# Mutating a minibinder against a bacterial RidA family protein

The target was a bacterial protein of the RidA family.

Target sequence: MSGIDWPVARLSADLGYPIPDYVPSPNRFLAARKAGNLVFVSSVTPRRSDGSEVSGKILVDVSVDAAKDAAKWCVANSLAALASVVDPTTVVGVVDMLVACNTAQEFGDHSEIADAASLHLEALFGAAGRHTRGAIGCASLVRNVCVVAKIVYEAM

Starting binder, 67 residues: SAVPKFTIIKILQALEKGNGEKAERYVARLVERGYSLESIEKGVKEAGDPELVEAFEKLIEEYKKKQ

Predicted complex (target, then binder):
């Protein structure tokens, strides 16, 4: 087991607060959709509770450490969206995650950034938090954010 | 078995907002799914600050009376 200790105070210090409240948006897509035992959550940005986002290209505008923190914010925002659609007590684990990084062409450490999000999910769900994964680079992302994450959960 | 920390955090958030009814519903649903009260209490004590743990203990005493 990873051995990560996750008291609420320590989680809050890492993220600046516990899992945020979900704020609905008038998008033409759903925050999340359940299909059988799978819950597909729309991709999320690294928006903080104060409304700021971590923006810029990794290595150019955003350090790797800041991008790792942004990936953990994406996990937090994904969990908020999940909790807005399903009863949290039904959620048993994580199935899959795609992490898309706003990177310079020469950047090759996408997995290092995604690992921060993966470890966060594993801390929250234990062994059931282990998941399949993709980690890719992108030429651009919405509002120039440095990273987004797309996560599929299992709910019974 | 251990309750996922995600779910423990949702209980604690409900208590922090003063919504004991929601927190109790989460506890009841976890019990319905086969988690012991002991495992839920353990998760809360590991994750919660002392004030939230105290609020949770009062909720659990009331829940036990209803059983």
């Amino acid at each position: 087991m990873s051995g990560i200790d996750w008291p609420v105070a320590r989680l809050s210090a890492d993220l600046g607060y516990p899992i945020p409240d979900y704020v609905p948006s008038p998008n033409r897509f759903l925050a999340a959709r359940k299909a059988g035992n799978l819950v597909f959550v729309s991709s999320v940005t690294p928006r903080r509770s104060d409304g700021s986002e971590v923006s810029g290209k990794i290595l150019v505008d955003v350090s790797v450490d800041a991008a790792k923190d942004a990936a953990k914010w994406c996990v937090a925002n994904s969990l908020a969206a999940l909790a807005s659609v399903v009863d949290p007590t039904t959620v048993v684990g994580v199935v899959d995650m795609l992490v898309a990084c706003n990177t310079a062409q020469e950047f090759g450490d996408h997995s290092e950034i995604a690992d921060a999000a993966s470890l966060h999910l594993e801390a929250l769900f234990g062994a059931a938090g282990r998941h399949t994964r993709g980690a890719i680079g992108c030429a651009s992302l919405v509002r120039n954010v440095c990273v987004v994450a797309k996560i599929v959960y299992e709910a019974m | 078995s251990a309750v996922p920390k995600f779910t423990i955090i949702k209980i604690l958030q409900a208590l922090e907002k003063g919504n004991g009814e929601k927190a109790e519903r989460y506890v009841a649903r976890l019990v319905e799914r086969g988690y012991s009260l002991e495992s839920i209490e353990k998760g809360v004590k590991e994750a919660g600050d002392p004030e939230l743990v105290e609020a949770f203990e009062k909720l659990i005493e009331e829940y036990k009376k209803k059983q």

The site on the target combined a hydrophobic patch (Ile19, Leu79, Pro88, Val91, Leu124 and Phe125) with nearby polar residues, including Asp21, Asp87, Thr89 and Thr90. The binder faced it mainly with its first two helices.

All structures and binding changes here were computed from modelled interfaces, and none was measured. Each variant was made by mutating the best binder so far, the incumbent, and was compared with it.

## Variant 1: p.Leu30Met and p.Ala47Ser

Predicted affinity was lower with p.Leu30Met and p.Ala47Ser. In helix 2, Met30 packed against target Thr89 as leucine had. In helix 3, Ala47 had shared a backbone hydrogen bond with target Val8, whereas Ser47 only grazed target Trp6. Losing that bond may have mattered, as may methionine's greater flexibility. The starting design remained the incumbent.

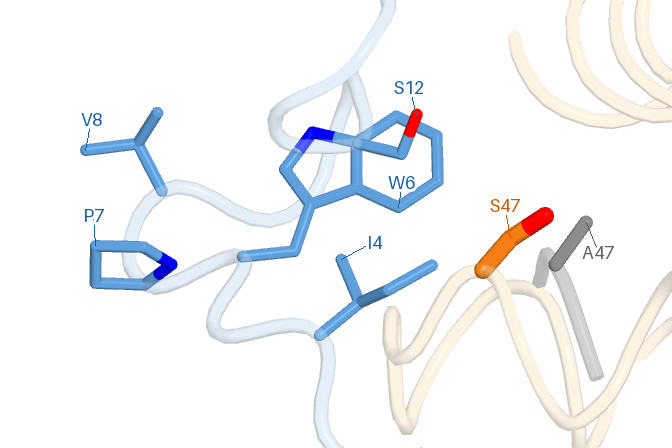
The p.Ala47Ser site near target Trp6, Pro7 and Val8, with the old side chain gray, the new one orange and target residues blue. Dashes in these pictures mark polar contacts in a single prediction; the text counts only contacts that most of the models share.

## Variant 2: p.Thr7Ala and p.Ile60Leu

The pair p.Thr7Ala and p.Ile60Leu was predicted to destabilize the complex greatly, and was dropped. No reliable binding mode emerged. Thr7, in helix 1, had rested on target Thr89, which alanine might struggle to reach. Ile60, in helix 4, had no persistent target contact, though replacing it could have affected the binder's fold.

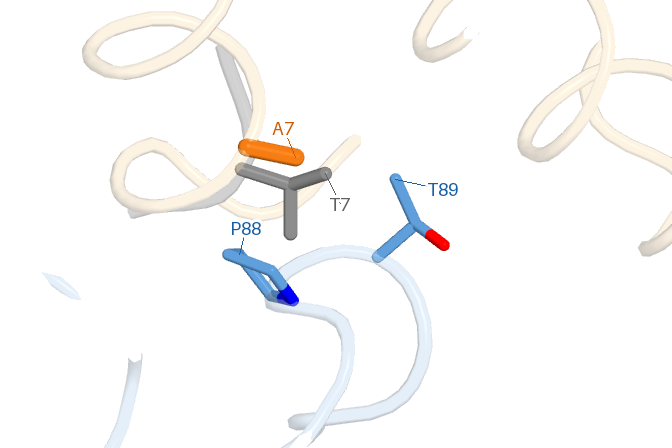
The p.Thr7Ala site beside target Pro88 and Thr89.

## Variant 3: p.Phe6Tyr and p.Tyr26Met

With p.Phe6Tyr and p.Tyr26Met, predicted affinity was far lower, and the incumbent stayed. The variant could not be placed with confidence. Phe6, in helix 1, had nestled among target Ile19, Leu79, Pro88, Val91 and Phe125, where a tyrosine hydroxyl might be buried without a partner. The helix 2 mutation also removed a ring that had covered target Pro88 and Thr89.

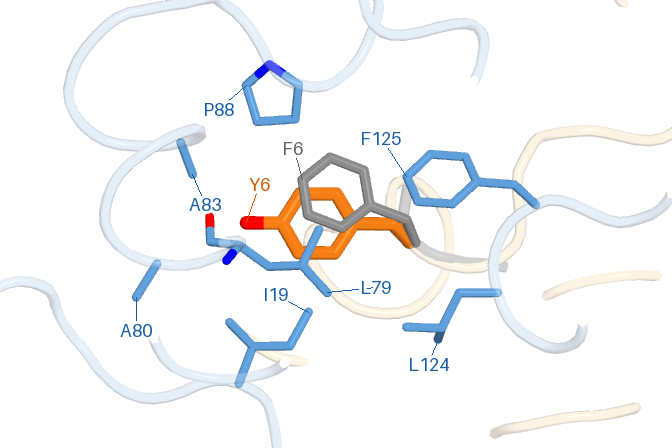
The p.Phe6Tyr mutation laid onto the earlier pose, among target Ile19, Leu79, Pro88 and Phe125.

## Variant 4: p.Arg33Gln and p.Glu46Asn

Combining p.Arg33Gln with p.Glu46Asn lowered predicted affinity sharply. Arg33, in helix 2, had lain against target Thr90, while Glu46, in helix 3, had only brushed target Pro7. Both replacements were shorter and uncharged, so reach or charge may have mattered, but the new pose was too uncertain to tell. Neither was kept.

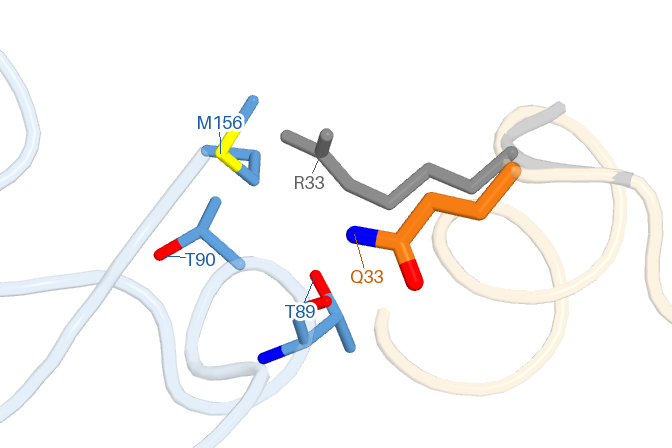
The p.Arg33Gln mutation laid onto the earlier pose, near target Thr89, Thr90 and Met156.

## Variant 5: p.Tyr26Met and p.Arg29Glu

Predicted affinity was essentially unchanged by p.Tyr26Met and p.Arg29Glu, so the incumbent stood. Met26 kept target Thr89 but lost Pro88. Also in helix 2, Glu29 still touched target Thr89 but gave up arginine's salt bridge to target Asp87. The binder shifted, and its Glu16 met target Trp6, perhaps compensating. The salt bridge thus looked dispensable, and tolerance of Met26 here cast suspicion on Tyr6 in variant 3.

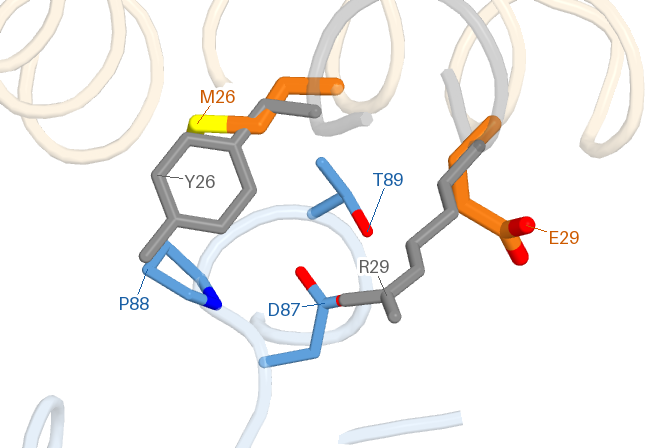
The p.Tyr26Met and p.Arg29Glu sites beside target Asp87, Pro88 and Thr89.

## Variant 6: p.Pro4Ser and p.Lys5Leu

Together, p.Pro4Ser and p.Lys5Leu were predicted to stabilize the complex, and this variant became the incumbent. In the loop before helix 1, Pro4 had skimmed target Leu124 and Phe125; Ser4 settled against the latter. Leu5 preserved lysine's packing and backbone hydrogen bond with target Leu124. A more flexible loop or a nonpolar neighbor for that target leucine could each explain the gain.

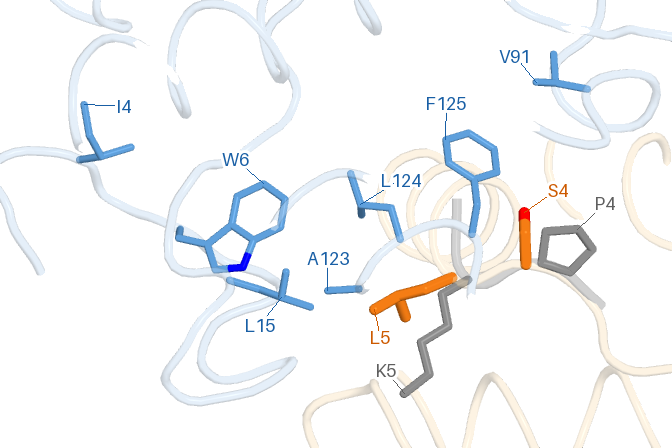
The p.Pro4Ser and p.Lys5Leu sites near target Ala123, Leu124 and Phe125.

## Variant 7: p.Lys10Met and p.Arg29Asn

Predicted affinity was higher with p.Lys10Met and p.Arg29Asn, and both were carried forward. In helix 1, Lys10 had touched target Pro88; Met10 reached target Ile19 as well, bringing an uncharged chain to the hydrophobic patch. Asn29 replaced the salt bridge to target Asp87 with a hydrogen bond and kept target Thr89. Their separate contributions were unresolved.

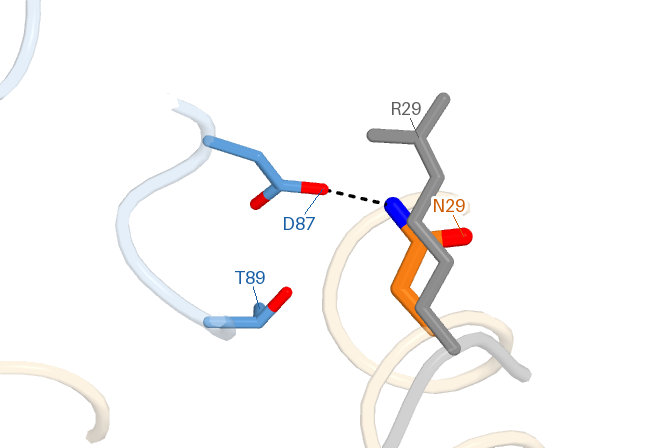
The p.Arg29Asn site beside target Asp87 and Thr89.

## Variant 8: p.Met10Glu and p.Lys17Arg

A large predicted destabilization followed p.Met10Glu and p.Lys17Arg, which were discarded. No dependable pose was found. Glu10 put a negative charge where methionine had packed on target Ile19 and Pro88, a plausible penalty. Further along helix 1, Arg17 retained the charge of the lysine that had paired with target Asp21, but changed its shape.

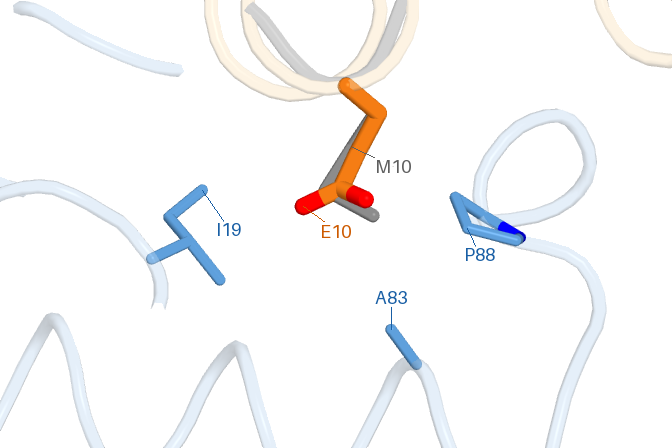
The p.Met10Glu mutation laid onto the earlier pose, near target Ile19, Ala83 and Pro88.

## Variant 9: p.Leu5Lys and p.Phe6Pro

The mutations p.Leu5Lys and p.Phe6Pro gave far lower predicted affinity and were not retained. The binder's placement became uncertain. Leu5 had packed on target Leu11 and Leu124, although the starting design had accommodated lysine there. Proline was the likelier problem: it removed Phe6's ring from the hydrophobic patch and lacks the amide hydrogen that may have supported the backbone bond to target Leu124.

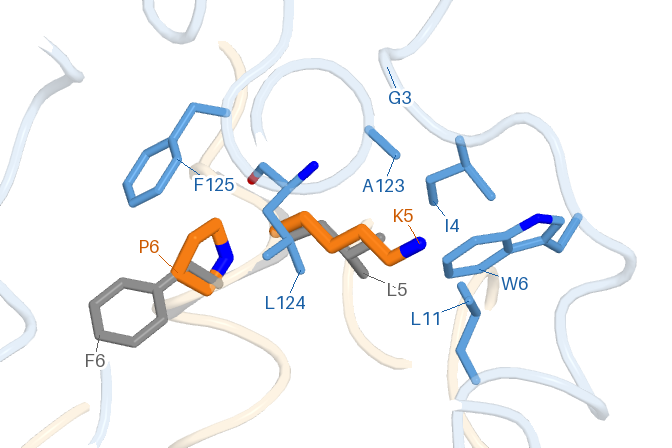
The p.Leu5Lys and p.Phe6Pro mutations laid onto the earlier pose, near target Leu11, Leu124 and Phe125.

## Variant 10: p.Thr7Phe and p.Ala55Leu

Introducing p.Thr7Phe and p.Ala55Leu raised predicted affinity, producing a new incumbent. Phe7 extended threonine's contact with target Thr89 to Pro88, and aromatic rings often pack well on proline. Position 55, in helix 4, had no lasting target contact before or after, so any effect was presumably indirect.

The pose also moved. Binder Leu5 gained target Leu15, Phe6 packed on target Leu124, and Arg33 hydrogen-bonded to the backbone of target Thr89, while Met10 lost target Ile19. The gain could not be assigned to either mutation alone.

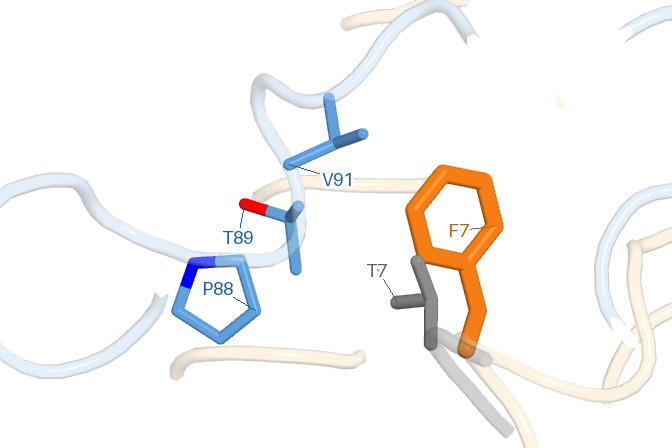
The p.Thr7Phe site near target Pro88, Thr89 and Val91.

## Variant 11: p.Ile9Val and p.Glu16Asp

Two shortenings in helix 1, p.Ile9Val and p.Glu16Asp, were predicted to destabilize the complex and were set aside. Ile9 had packed on target Ala13 and Asp14, whereas Val9 met target Pro18 and Ile19. Asp16 lost glutamate's faint contacts with target Ile4, Asp5 and Trp6. Binder Met10 regained target Ile19, but Leu5 lost target Leu15. The shorter side chains may have supported the target's N-terminal region less well.

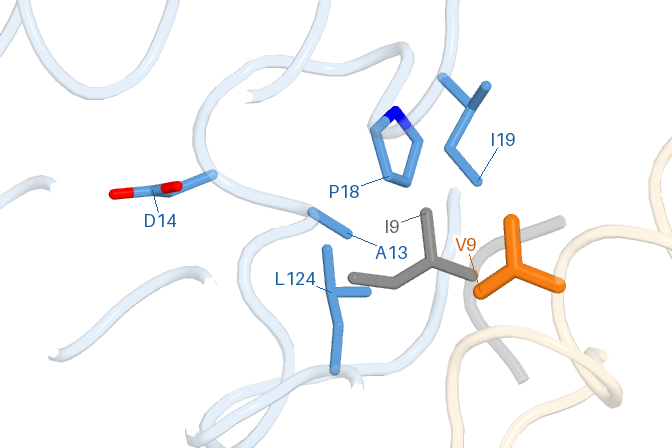
The p.Ile9Val site near target Ala13, Asp14, Pro18 and Ile19.

## Variant 12: p.Asn29Tyr and p.Leu55Val

Predicted affinity fell steeply with p.Asn29Tyr and p.Leu55Val, leaving the incumbent in place. There was no trustworthy pose to inspect. Asn29 had hydrogen-bonded to target Asp87 and touched Thr89, and a rigid ring may have fitted worse than the asparagine, arginine or glutamate seen there. Away from the interface, valine's modest helix propensity could have weakened helix 4.

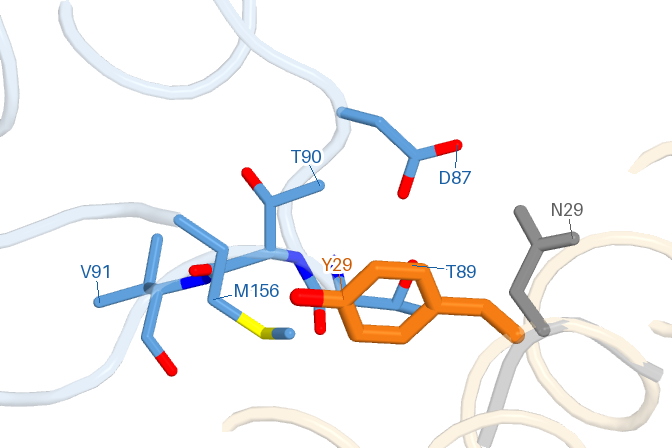
The p.Asn29Tyr mutation laid onto the earlier pose, near target Asp87, Thr89 and Thr90.

## Variant 13: p.Ser4Ile and p.Leu5Ile

The double mutation p.Ser4Ile and p.Leu5Ile was predicted to be strongly destabilizing and was rejected. No convincing arrangement was obtained. Ser4 had touched target Phe125, and Leu5 had packed on target Leu15 and Leu124. Adjacent side chains branching close to the backbone may have distorted the start of helix 1, where it hydrogen-bonded to target Leu124.

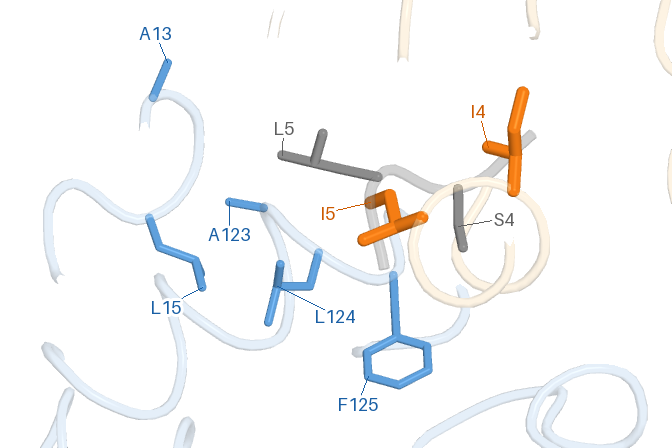
The p.Ser4Ile and p.Leu5Ile sites near target Leu15, Leu124 and Phe125.

## Variant 14: p.Gly20Lys and p.Arg33Lys

With p.Gly20Lys and p.Arg33Lys, predicted affinity was much lower, and the incumbent held. Arg33 had hydrogen-bonded to the backbone of target Thr89 and Val91 and packed on target Met156. In a shifted pose, Lys33 merely grazed target Thr89, Thr90 and Met156. Charge alone seemed unable to replace arginine's broad hydrogen-bonding group. Position 20, in helix 2, made no steady target contact, but losing glycine could have strained the backbone.

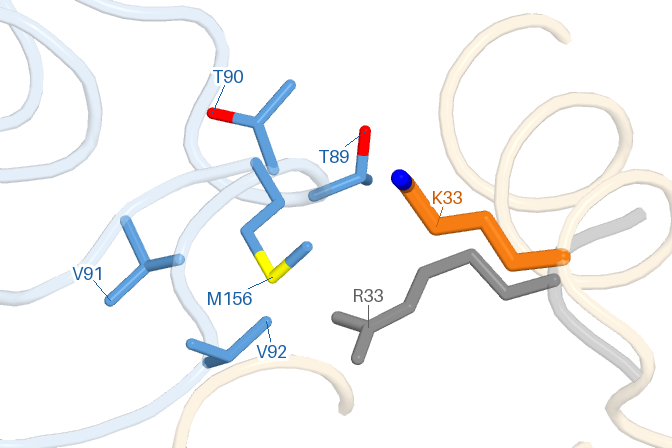
The p.Arg33Lys site near target Thr89, Thr90, Val91 and Met156.

## Variant 15: p.Leu30Thr and p.Lys58Leu

The complex was predicted to be far less stable with p.Leu30Thr and p.Lys58Leu, so neither was adopted. Thr30 scarcely reached target Thr89, on which leucine had packed, and position 58 in helix 4 stayed out of regular contact. The binder moved, its Met10 gaining target Ile19 and its Arg33 losing the bond to target Val91. The smaller, polar threonine may have seated helix 2 poorly.

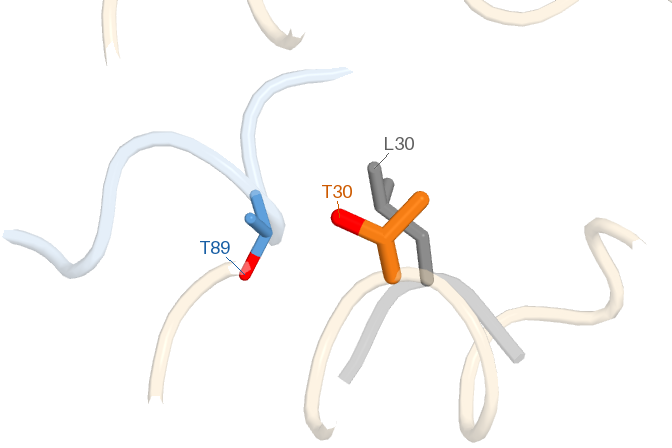
The p.Leu30Thr site beside target Thr89.

## Variant 16: p.Leu15Tyr and p.Gly20Met

Predicted affinity was lower with p.Leu15Tyr and p.Gly20Met, and the incumbent was retained. Neither position, in helices 1 and 2 respectively, held a stable target contact before or after, yet the pose changed. Binder Ile9, Met10 and Gln13 gained packing on target Pro18, Ile19 and Tyr17, respectively. Meanwhile, binder Leu5 lost target Leu15, Phe7 lost target Pro88, and Arg33 lost its bond to target Val91. The added bulk may have acted through the binder's own structure.

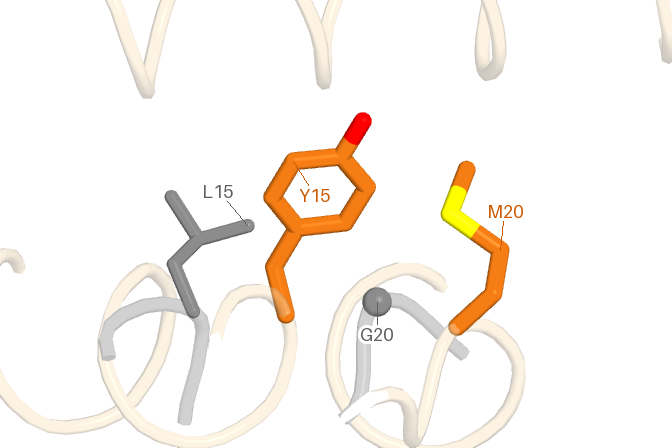
The p.Leu15Tyr and p.Gly20Met sites, with the old binder laid onto the new pose and no target residue close enough to draw.

## The final design

Variant 10 was the best design, with a confidently modelled interface and far higher predicted affinity than the start. It carried p.Pro4Ser, p.Lys5Leu, p.Thr7Phe, p.Lys10Met, p.Arg29Asn and p.Ala55Leu.

Final sequence: SAVSLFFIIMILQALEKGNGEKAERYVANLVERGYSLESIEKGVKEAGDPELVELFEKLIEEYKKKQ

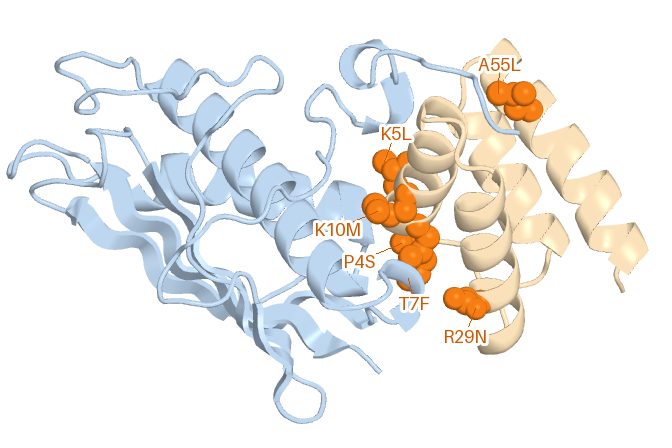
The final complex, with the target pale blue, the binder pale orange and side chains that differ from the start as orange spheres.

## What this target wants from a binder

Because mutations came in pairs, preferences at single positions remained inferences. The predictions favored a nonpolar face on binder helix 1, centered on Phe6 in the target's hydrophobic patch. Around it, Leu5 packed on target Leu15 and Leu124, Phe7 and Met10 covered target Pro88, and Ile9 met target Ala13 and Asp14. A small Ser4 preceded the backbone hydrogen bonds from positions 5 and 6 to target Leu124. At the polar edge, binder Gln13 bonded to the backbone of target Ile19, and Lys17 paired with target Asp21.

On binder helix 2, the predictions favored Leu30 against target Thr89, a compact polar Asn29 facing target Asp87, and Arg33 reaching the backbone of target Thr89 and Val91. Tyr26 added packing on target Pro88 and Thr89, though methionine was tolerated in one pairing.

The predictions argued against tyrosine or proline at binder position 6, isoleucines at 4 and 5, shorter side chains at 7, 9 and 16, an acid at 10, a ring at 29, and the replacements tried for Leu30 and Arg33. Both variants that replaced Gly20 also had lower predicted affinity, suggesting care even with residues that did not touch the target.